Antibody variants against a bacterial carrier domain-containing protein

How do you bind a surface where greasy side chains sit right beside carboxylates? That is the problem at this largely helical site on a bacterial carrier domain-containing protein: burying hydrocarbon generally pays, while taking water away from a charge is costly unless a polar partner steps in.

Target sequence: MAELELEVLAEIRRIAAEELEWKGEVESGLDLVRDLQLDSLGLTVLAVGLENRFRIRLSEEDAQGVRTVGDLVKLVERRVLSTSRVATEVRS

Starting antibody Fv: VH: EVQLVQSGAEVKKPGSSVKVSCKASGGTFKVYIDSWVRQAPGQGLEWMGGIISSVDYTNYAQKFQGRVTITADESTSTAYMELSSLRSEDTAVYYCARHPRSSSGDSGVSWGQGTLVTVSS VL: NFMLTQPHSVSESPGKTVTISCTRSSGDIGGYGVYWYQQRPGSAPTTVIYRNTKRASGVPDRFSGSIDSSSNSASLTISGLKTEDEADYYCQSNVLFRLVAVFGGGTKLTVL

Predicted starting complex, target first:
Amino acid sequence: MAELELEVLAEIRRIAAEELEWKGEVESGLDLVRDLQLDSLGLTVLAVGLENRFRIRLSEEDAQGVRTVGDLVKLVERRVLSTSRVATEVRS
Amino acid sequence: EVQLVQSGAEVKKPGSSVKVSCKASGGTFKVYIDSWVRQAPGQGLEWMGGIISSVDYTNYAQKFQGRVTITADESTSTAYMELSSLRSEDTAVYYCARHPRSSSGDSGVSWGQGTLVTVSS
Amino acid sequence: NFMLTQPHSVSESPGKTVTISCTRSSGDIGGYGVYWYQQRPGSAPTTVIYRNTKRASGVPDRFSGSIDSSSNSASLTISGLKTEDEADYYCQSNVLFRLVAVFGGGTKLTVL
Repeated sequence: MAELELEVLAEIRRIAAEELEWKGEVESGLDLVRDLQLDSLGLTVLAVGLENRFRIRLSEEDAQGVRTVGDLVKLVERRVLSTSRVATEVRS
Repeated sequence: EVQLVQSGAEVKKPGSSVKVSCKASGGTFKVYIDSWVRQAPGQGLEWMGGIISSVDYTNYAQKFQGRVTITADESTSTAYMELSSLRSEDTAVYYCARHPRSSSGDSGVSWGQGTLVTVSS
Repeated sequence: NFMLTQPHSVSESPGKTVTISCTRSSGDIGGYGVYWYQQRPGSAPTTVIYRNTKRASGVPDRFSGSIDSSSNSASLTISGLKTEDEADYYCQSNVLFRLVAVFGGGTKLTVL
């Protein structure tokens, strides 16, 4: 739980710094659009990076209600856990 | 400011393929989207697909999935769109467009001059 | 995905103000940046508005973009209309988290 949360947050920070050249803070309470100044391109780069890193899928439906960095962390966590549960069921 | 220059007009037979190039000059953005948009005679703009340069990620409109391939060559600052199995309905002007990273604001989106592709039997 | 609906045509006299609407069928239109393009006959599109309200370089301030959350629509407003403003206008919105763009059907502006 805390380990996965920290891994997701760390990857968001990496993408913001390395792919989007963001030089400010990245903390759970920050708004993705207002504070990190992401538009649709930035949000797509972020989402694709997280999908690739954690081997999940994120949809526009998933994005509803996602406003802050923390909201995005929770979404990714839910998808990682959901994907792991489905994979386990297929093997059994 | 980014300028996009596309390859010249082409006349193609049904069943063949076309590859349109889009060369960028100016601009120093490392993260951008190159999109391909077409416009049939008398019709509106239709998004075909795009590529995010920094992560080599492509996606295509479902209508064109399986017939379109979009690539980029960063060493020449050139994007390419290849459309296969051409039909008369593919006669259109094909545009490339570049969306810069969100922090660059002056122009927003740059457009190429367009490439007329005519498919006739 | 969603649809963007624009009026097919609008007309207005020189010097007057016109507003072109762009309504998104699902999902919040204002959260992800709306783009507006101008296309004169025989020419490539050019960017007028990006990120909801920002004018592209060289675009006069009589062009403005706005968002109305209650109707889930964007608007392009052109004040002090000139005959040179006669063109087709397209809005664009994107699918969030996906590399997918959606264009409105376009609006022909006639300046009479």

All structures and effects on binding here are computed predictions, not measurements. Antibody residues are marked heavy or light, and numbering runs sequentially along each chain rather than following an antibody scheme. Each variant is compared with the reference, the best design so far.

1. Light Tyr35Thr plus light Phe97Trp vs. the reference: a predicted tie. In CDR-L3, light Phe97 lies against target Leu43, Ala47, Leu58 and Ala63. Tryptophan leaves the first of these but reaches target Val66, Leu72 and Leu75, suggesting room for a larger hydrophobic ring. The threonine gives up only glancing contacts with target Asp39 and Ser40. The starting design remains the reference.

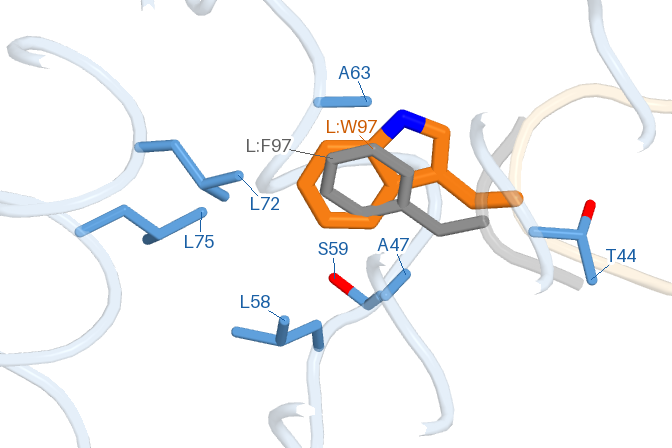
Light Phe97Trp, with the old side chain gray, the new one orange, and target residues including Ala47, Leu58 and Leu75 blue. Here and below, any dashes link polar atoms that lie close in one sampled model; some don't hold up in repeat predictions, and the text doesn't count them.

2. Summary for heavy His99Ile with light Leu96Phe: a neutral change in predicted binding. Either residue at heavy 99 only grazes target Leu41. The phenylalanine keeps leucine's contacts with target Leu43 and Ala63, which may be enough to make the lost backbone hydrogen bond to target Glu60 tolerable. Neither replacement is kept.

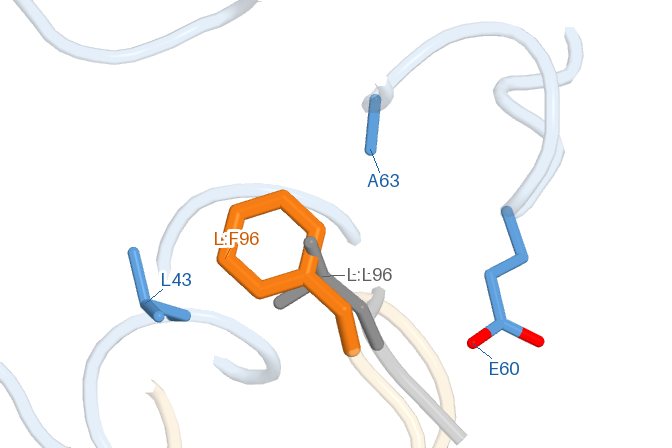
Light Leu96Phe beside target Leu43, Glu60 and Ala63.

3. So here's the deal with light Phe97His: it is predicted to bind worse. Histidine stays by target Leu58 but trades target Leu43, Ala47 and Ala63 for Ser59 and Glu60, hydrogen bonding to the glutamate's backbone. A smaller, polar ring probably covers this hydrophobic patch poorly, and phenylalanine stays.

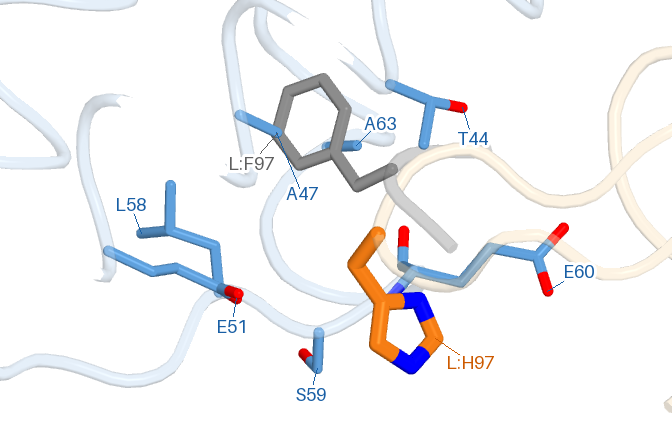
Light Phe97His with target Ala47, Leu58, Ser59, Glu60 and Ala63.

4. Engineered into the reference, heavy Ser102Tyr and light Phe97Asp loosen predicted binding. The tyrosine settles against target Gln37 and Leu38, which serine only brushes, but the aspartate holds none of phenylalanine's contacts. Swapping a hydrophobic ring for a carboxylate near an acidic surface is the likelier cause, although the pair doesn't isolate it. Both are dropped.

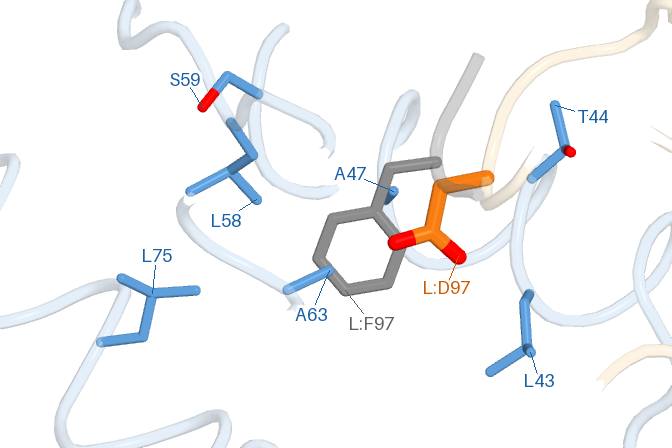
Light Phe97Asp with target Leu43, Ala47, Leu58 and Ala63.

5. Light Gly31Tyr vs. the reference: predicted advantage to the variant. This CDR-L1 glycine hardly reaches target Val33. Tyrosine lies against target Asp31, Val33 and Arg67, hydrogen bonding to the aspartate and to the arginine's backbone. A ring with a polar tip seems to suit this mixed patch, even though light Tyr32 and Leu96 lose backbone hydrogen bonds. This becomes the reference.

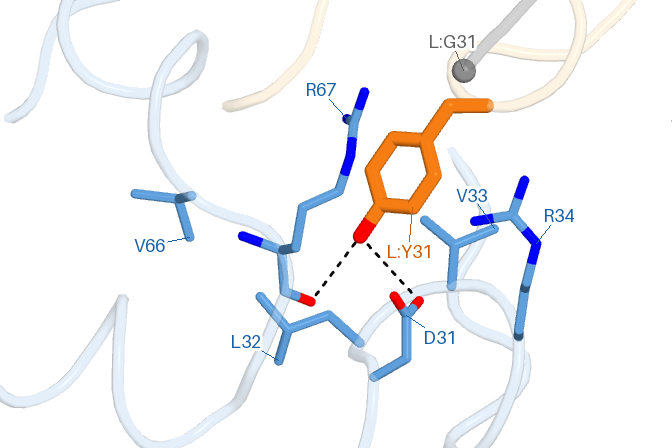
Light Gly31Tyr with target Asp31, Val33 and Arg67.

6. Summary for heavy Ile52Gln with light Arg98Tyr: a large predicted setback. In CDR-H2, heavy Ile52 rests on target Leu41, Thr44 and Val45, which glutamine merely skims. At light 98, a salt bridge to target Glu51 becomes a hydrogen bond, while the bond to the target Leu58 backbone survives. Heavy Ser102 also loses its hydrogen bonds to target Asp39. Lost hydrophobic contact and lost charge pairing could both contribute, and neither replacement is kept.

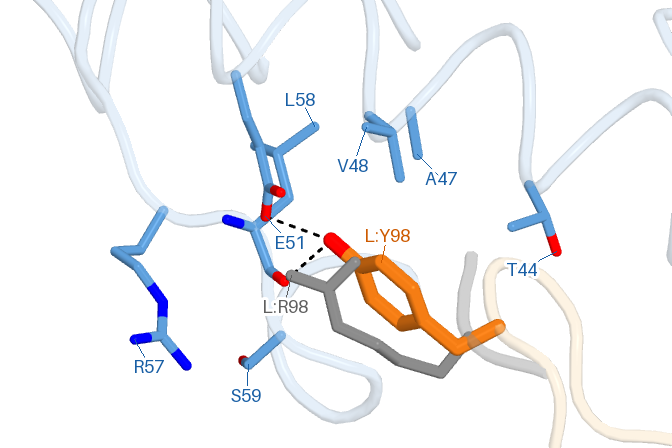
Light Arg98Tyr with target Glu51, Arg57, Leu58 and Ser59.

7. Here's the deal with heavy Ile52Arg plus light Tyr35Leu: modelled binding is worse. Arginine retains only target Val45 from isoleucine's contacts, and heavy Ser102 again lets go of target Asp39. The leucine sacrifices just a faint touch on that aspartate. Together with variant 6, this suggests heavy 52 needs a nonpolar side chain against the target helix. The reference stands.

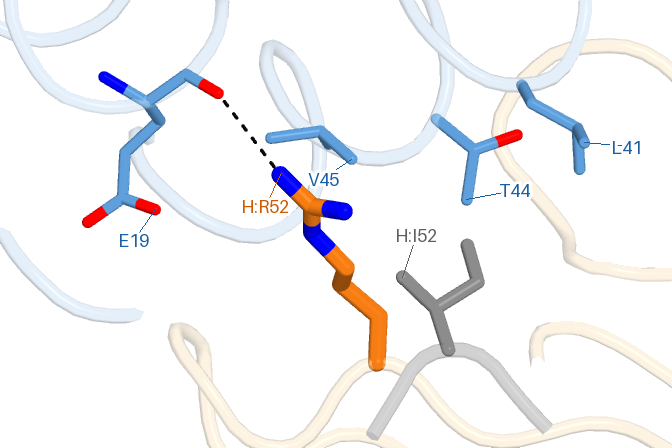
Heavy Ile52Arg with target Glu19, Leu41, Thr44 and Val45.

8. Built into the reference, light Val95Gly roughly preserves predicted binding. Valine's contact with target Glu60 mostly disappears, while the neighboring light Leu96 backbone gains hydrogen bonds to target Thr44. Either these effects offset each other or the valine contributes little. Glycine is not adopted.

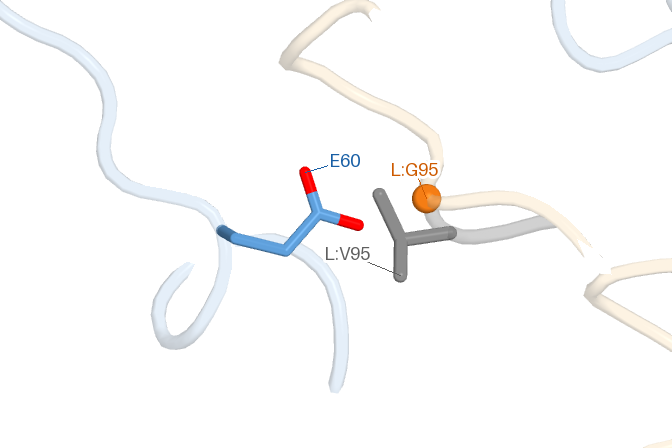
Light Val95Gly beside target Glu60.

9. Heavy Ile33Ala vs. the reference: a computed tie. Shortening this CDR-H1 side chain leaves only marginal contact with target Leu41, and heavy Ser102 loses a hydrogen bond to target Asp39. The bulk of isoleucine appears dispensable, but the reference is unchanged.

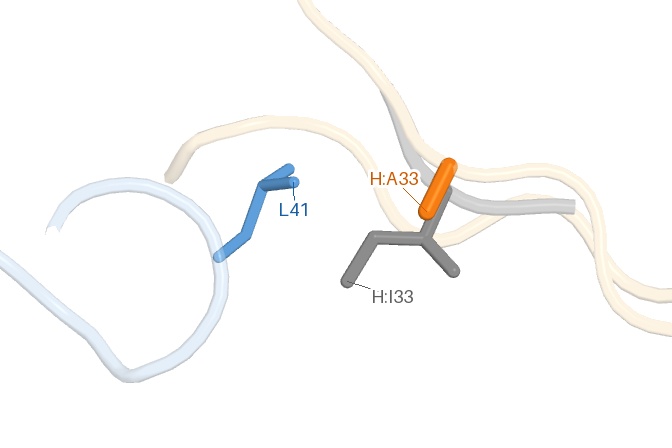
Heavy Ile33Ala beside target Leu41.

10. Summary for light Val95His: predicted to be neutral. Histidine leans on target Glu60 as valine does, with no new hydrogen bond or salt bridge. The position looks tolerant of both size and polarity. Histidine is not carried forward.

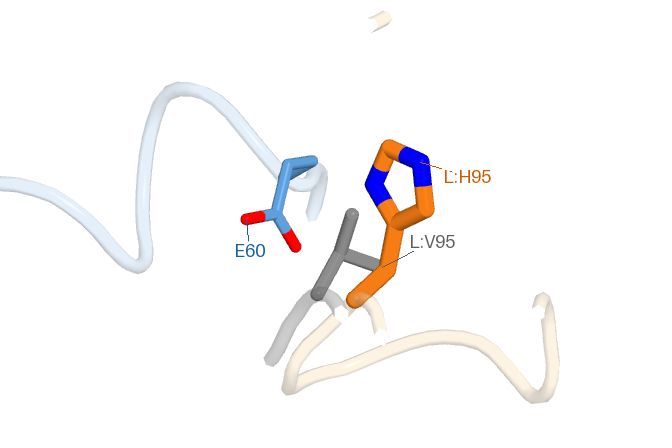
Light Val95His beside target Glu60.

11. The deal with light Tyr35His is that it is expected to bind about the same. Tyrosine scarcely meets target Asp39, and histidine makes no lasting contact, so there is probably little to lose here. Tyrosine stays.

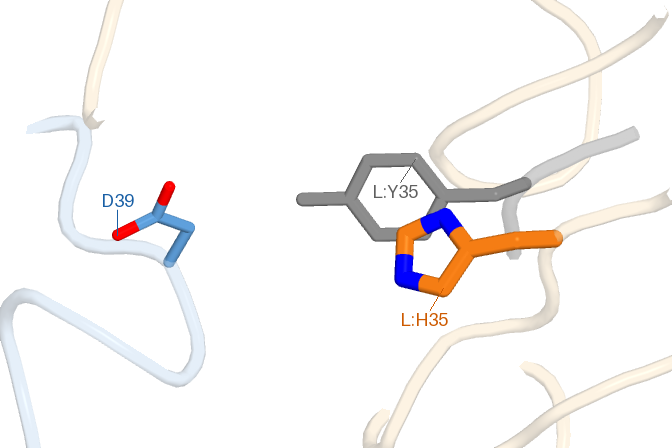
Light Tyr35His with target Asp39.

12. Introduced together, light Asn94Glu and light Phe97Tyr weaken predicted binding. Glutamate keeps asparagine's contact with target Ser40. Tyrosine holds target Ala47 and Ala63 but loses target Leu58, Asp62 and Leu75. Its hydroxyl may sit badly in the hydrophobic patch, or the added negative charge may be unwelcome on an acidic target. Both replacements are dropped.

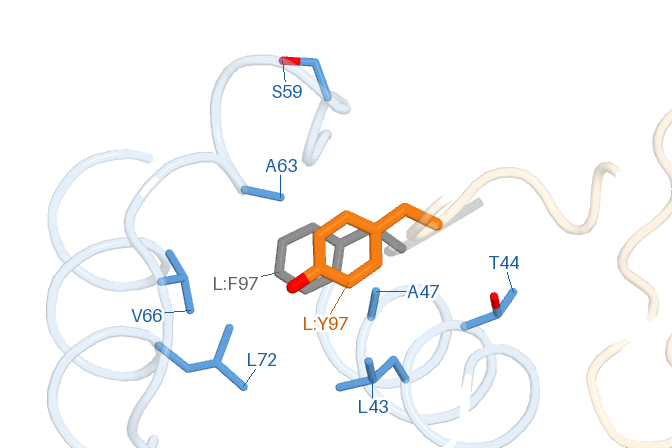
Light Phe97Tyr with target Ala47, Ala63, Val66 and Leu72.

13. Heavy Arg101Tyr plus light Val95Leu vs. the reference: the prediction favors the variant. In CDR-H3, the arginine contacts only target Leu20 and forms no salt bridge in this reference. Tyrosine keeps that contact and spreads across target Asp39, Leu41 and Gly42. The leucine sits on target Glu60 like valine, while the light Leu96 backbone gains hydrogen bonds to target Thr44 and Glu60. Broader ring contact and a better seated CDR-L3 are both plausible reasons, so neither replacement gets sole credit. Both enter the reference.

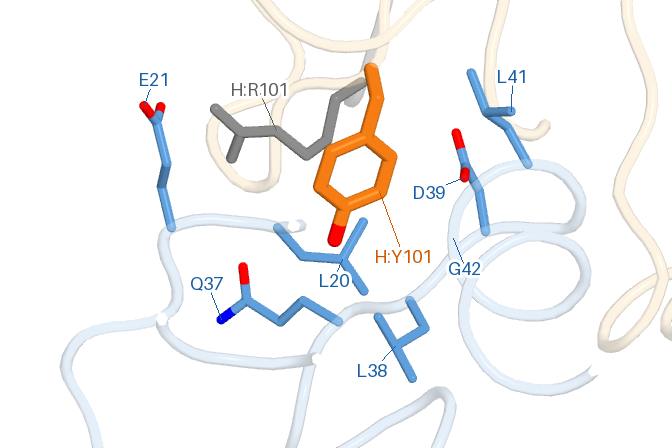
Heavy Arg101Tyr with target Leu20, Asp39, Leu41 and Gly42.

14. Summary for light Arg98Ile: little change in computed binding. The salt bridge to target Glu51 goes, as do the light Leu96 backbone hydrogen bonds. In exchange, isoleucine contacts target Glu60 and removes a positive charge close to target Arg57. Relief of that repulsion may balance the losses. Arginine is retained.

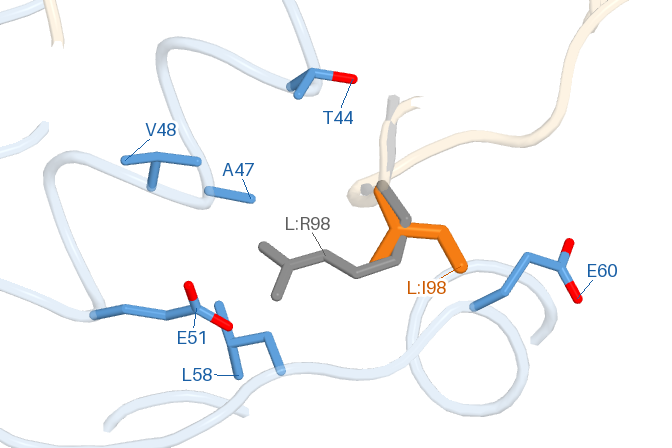
Light Arg98Ile with target Glu51, Leu58 and Glu60.

15. Here's the deal with light Leu96Pro: predicted binding is about the same. Proline keeps the contacts with target Ser40 and Leu43 and adds target Ala63. It has no backbone NH, and leucine's hydrogen bonds vanish, but the light Phe97 backbone now bonds to target Thr44 instead of Glu60, perhaps compensating. Leucine stays.

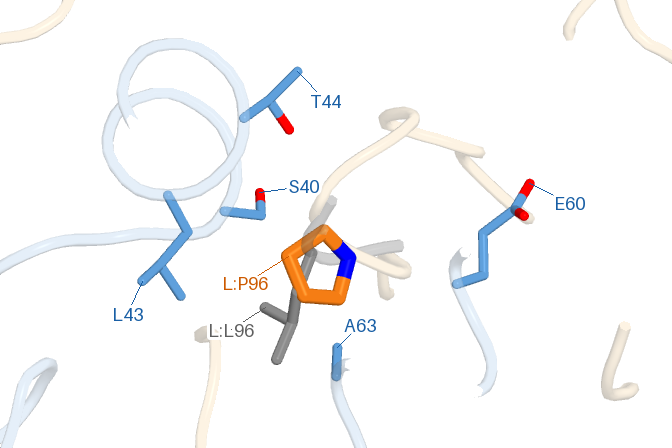
Light Leu96Pro with target Ser40, Leu43, Thr44 and Ala63.

16. Engineered into the current reference, heavy Ile33Ala tightens predicted binding. Both isoleucine and alanine contact target Leu41, so the contacts don't explain the gain. The same replacement ties in variant 9, before heavy Tyr101 and light Leu95 are present. Since that tyrosine also touches target Leu41, a smaller neighbor might give it room, but this is conjecture. Alanine is kept.

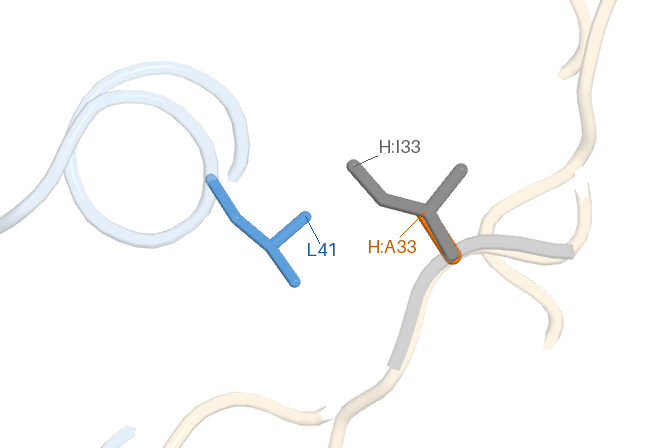
Heavy Ile33Ala with target Leu41.

Variant 16 is the best overall. It carries heavy Ile33Ala, heavy Arg101Tyr, light Gly31Tyr and light Val95Leu, and is predicted to bind far better than the start, with a confidently modelled interface.

Final sequence: VH: EVQLVQSGAEVKKPGSSVKVSCKASGGTFKVYADSWVRQAPGQGLEWMGGIISSVDYTNYAQKFQGRVTITADESTSTAYMELSSLRSEDTAVYYCARHPYSSSGDSGVSWGQGTLVTVSS VL: NFMLTQPHSVSESPGKTVTISCTRSSGDIGYYGVYWYQQRPGSAPTTVIYRNTKRASGVPDRFSGSIDSSSNSASLTISGLKTEDEADYYCQSNLLFRLVAVFGGGTKLTVL

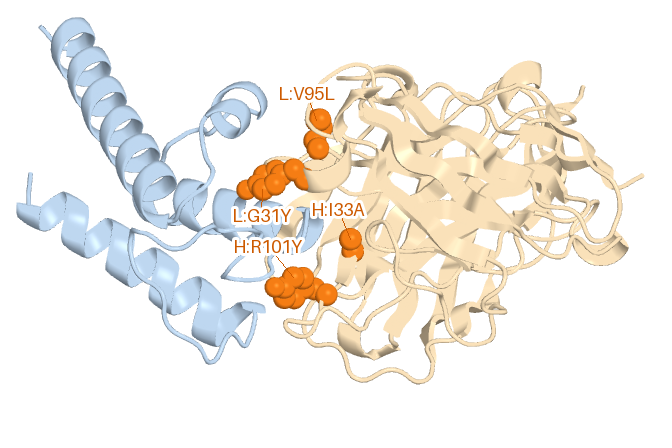
The whole final complex, with the target pale blue, the antibody pale orange, and side chains that differ from the start as orange spheres.

So what does this target want? The predictions favor a large hydrophobic ring at light 97, against target Ala47, Leu58, Ala63 and Leu75, and a tyrosine at light 31 that reaches target Val33 and Arg67. Paired replacements also point to a nonpolar side chain such as isoleucine at heavy 52, on target Leu41, Thr44 and Val45, and to tyrosine at heavy 101 together with leucine at light 95. With that last pair present, alanine is favored over isoleucine at heavy 33.

Light 35, 95 and 96 appear fairly tolerant, and light 98 can trade its salt bridge for an isoleucine contact. The predictions disfavor histidine at light 97, along with the paired variants that put aspartate or tyrosine there, or glutamine or arginine at heavy 52. Despite the target's many carboxylates, they favor covering its hydrophobic patches and keeping polar groups for the edges.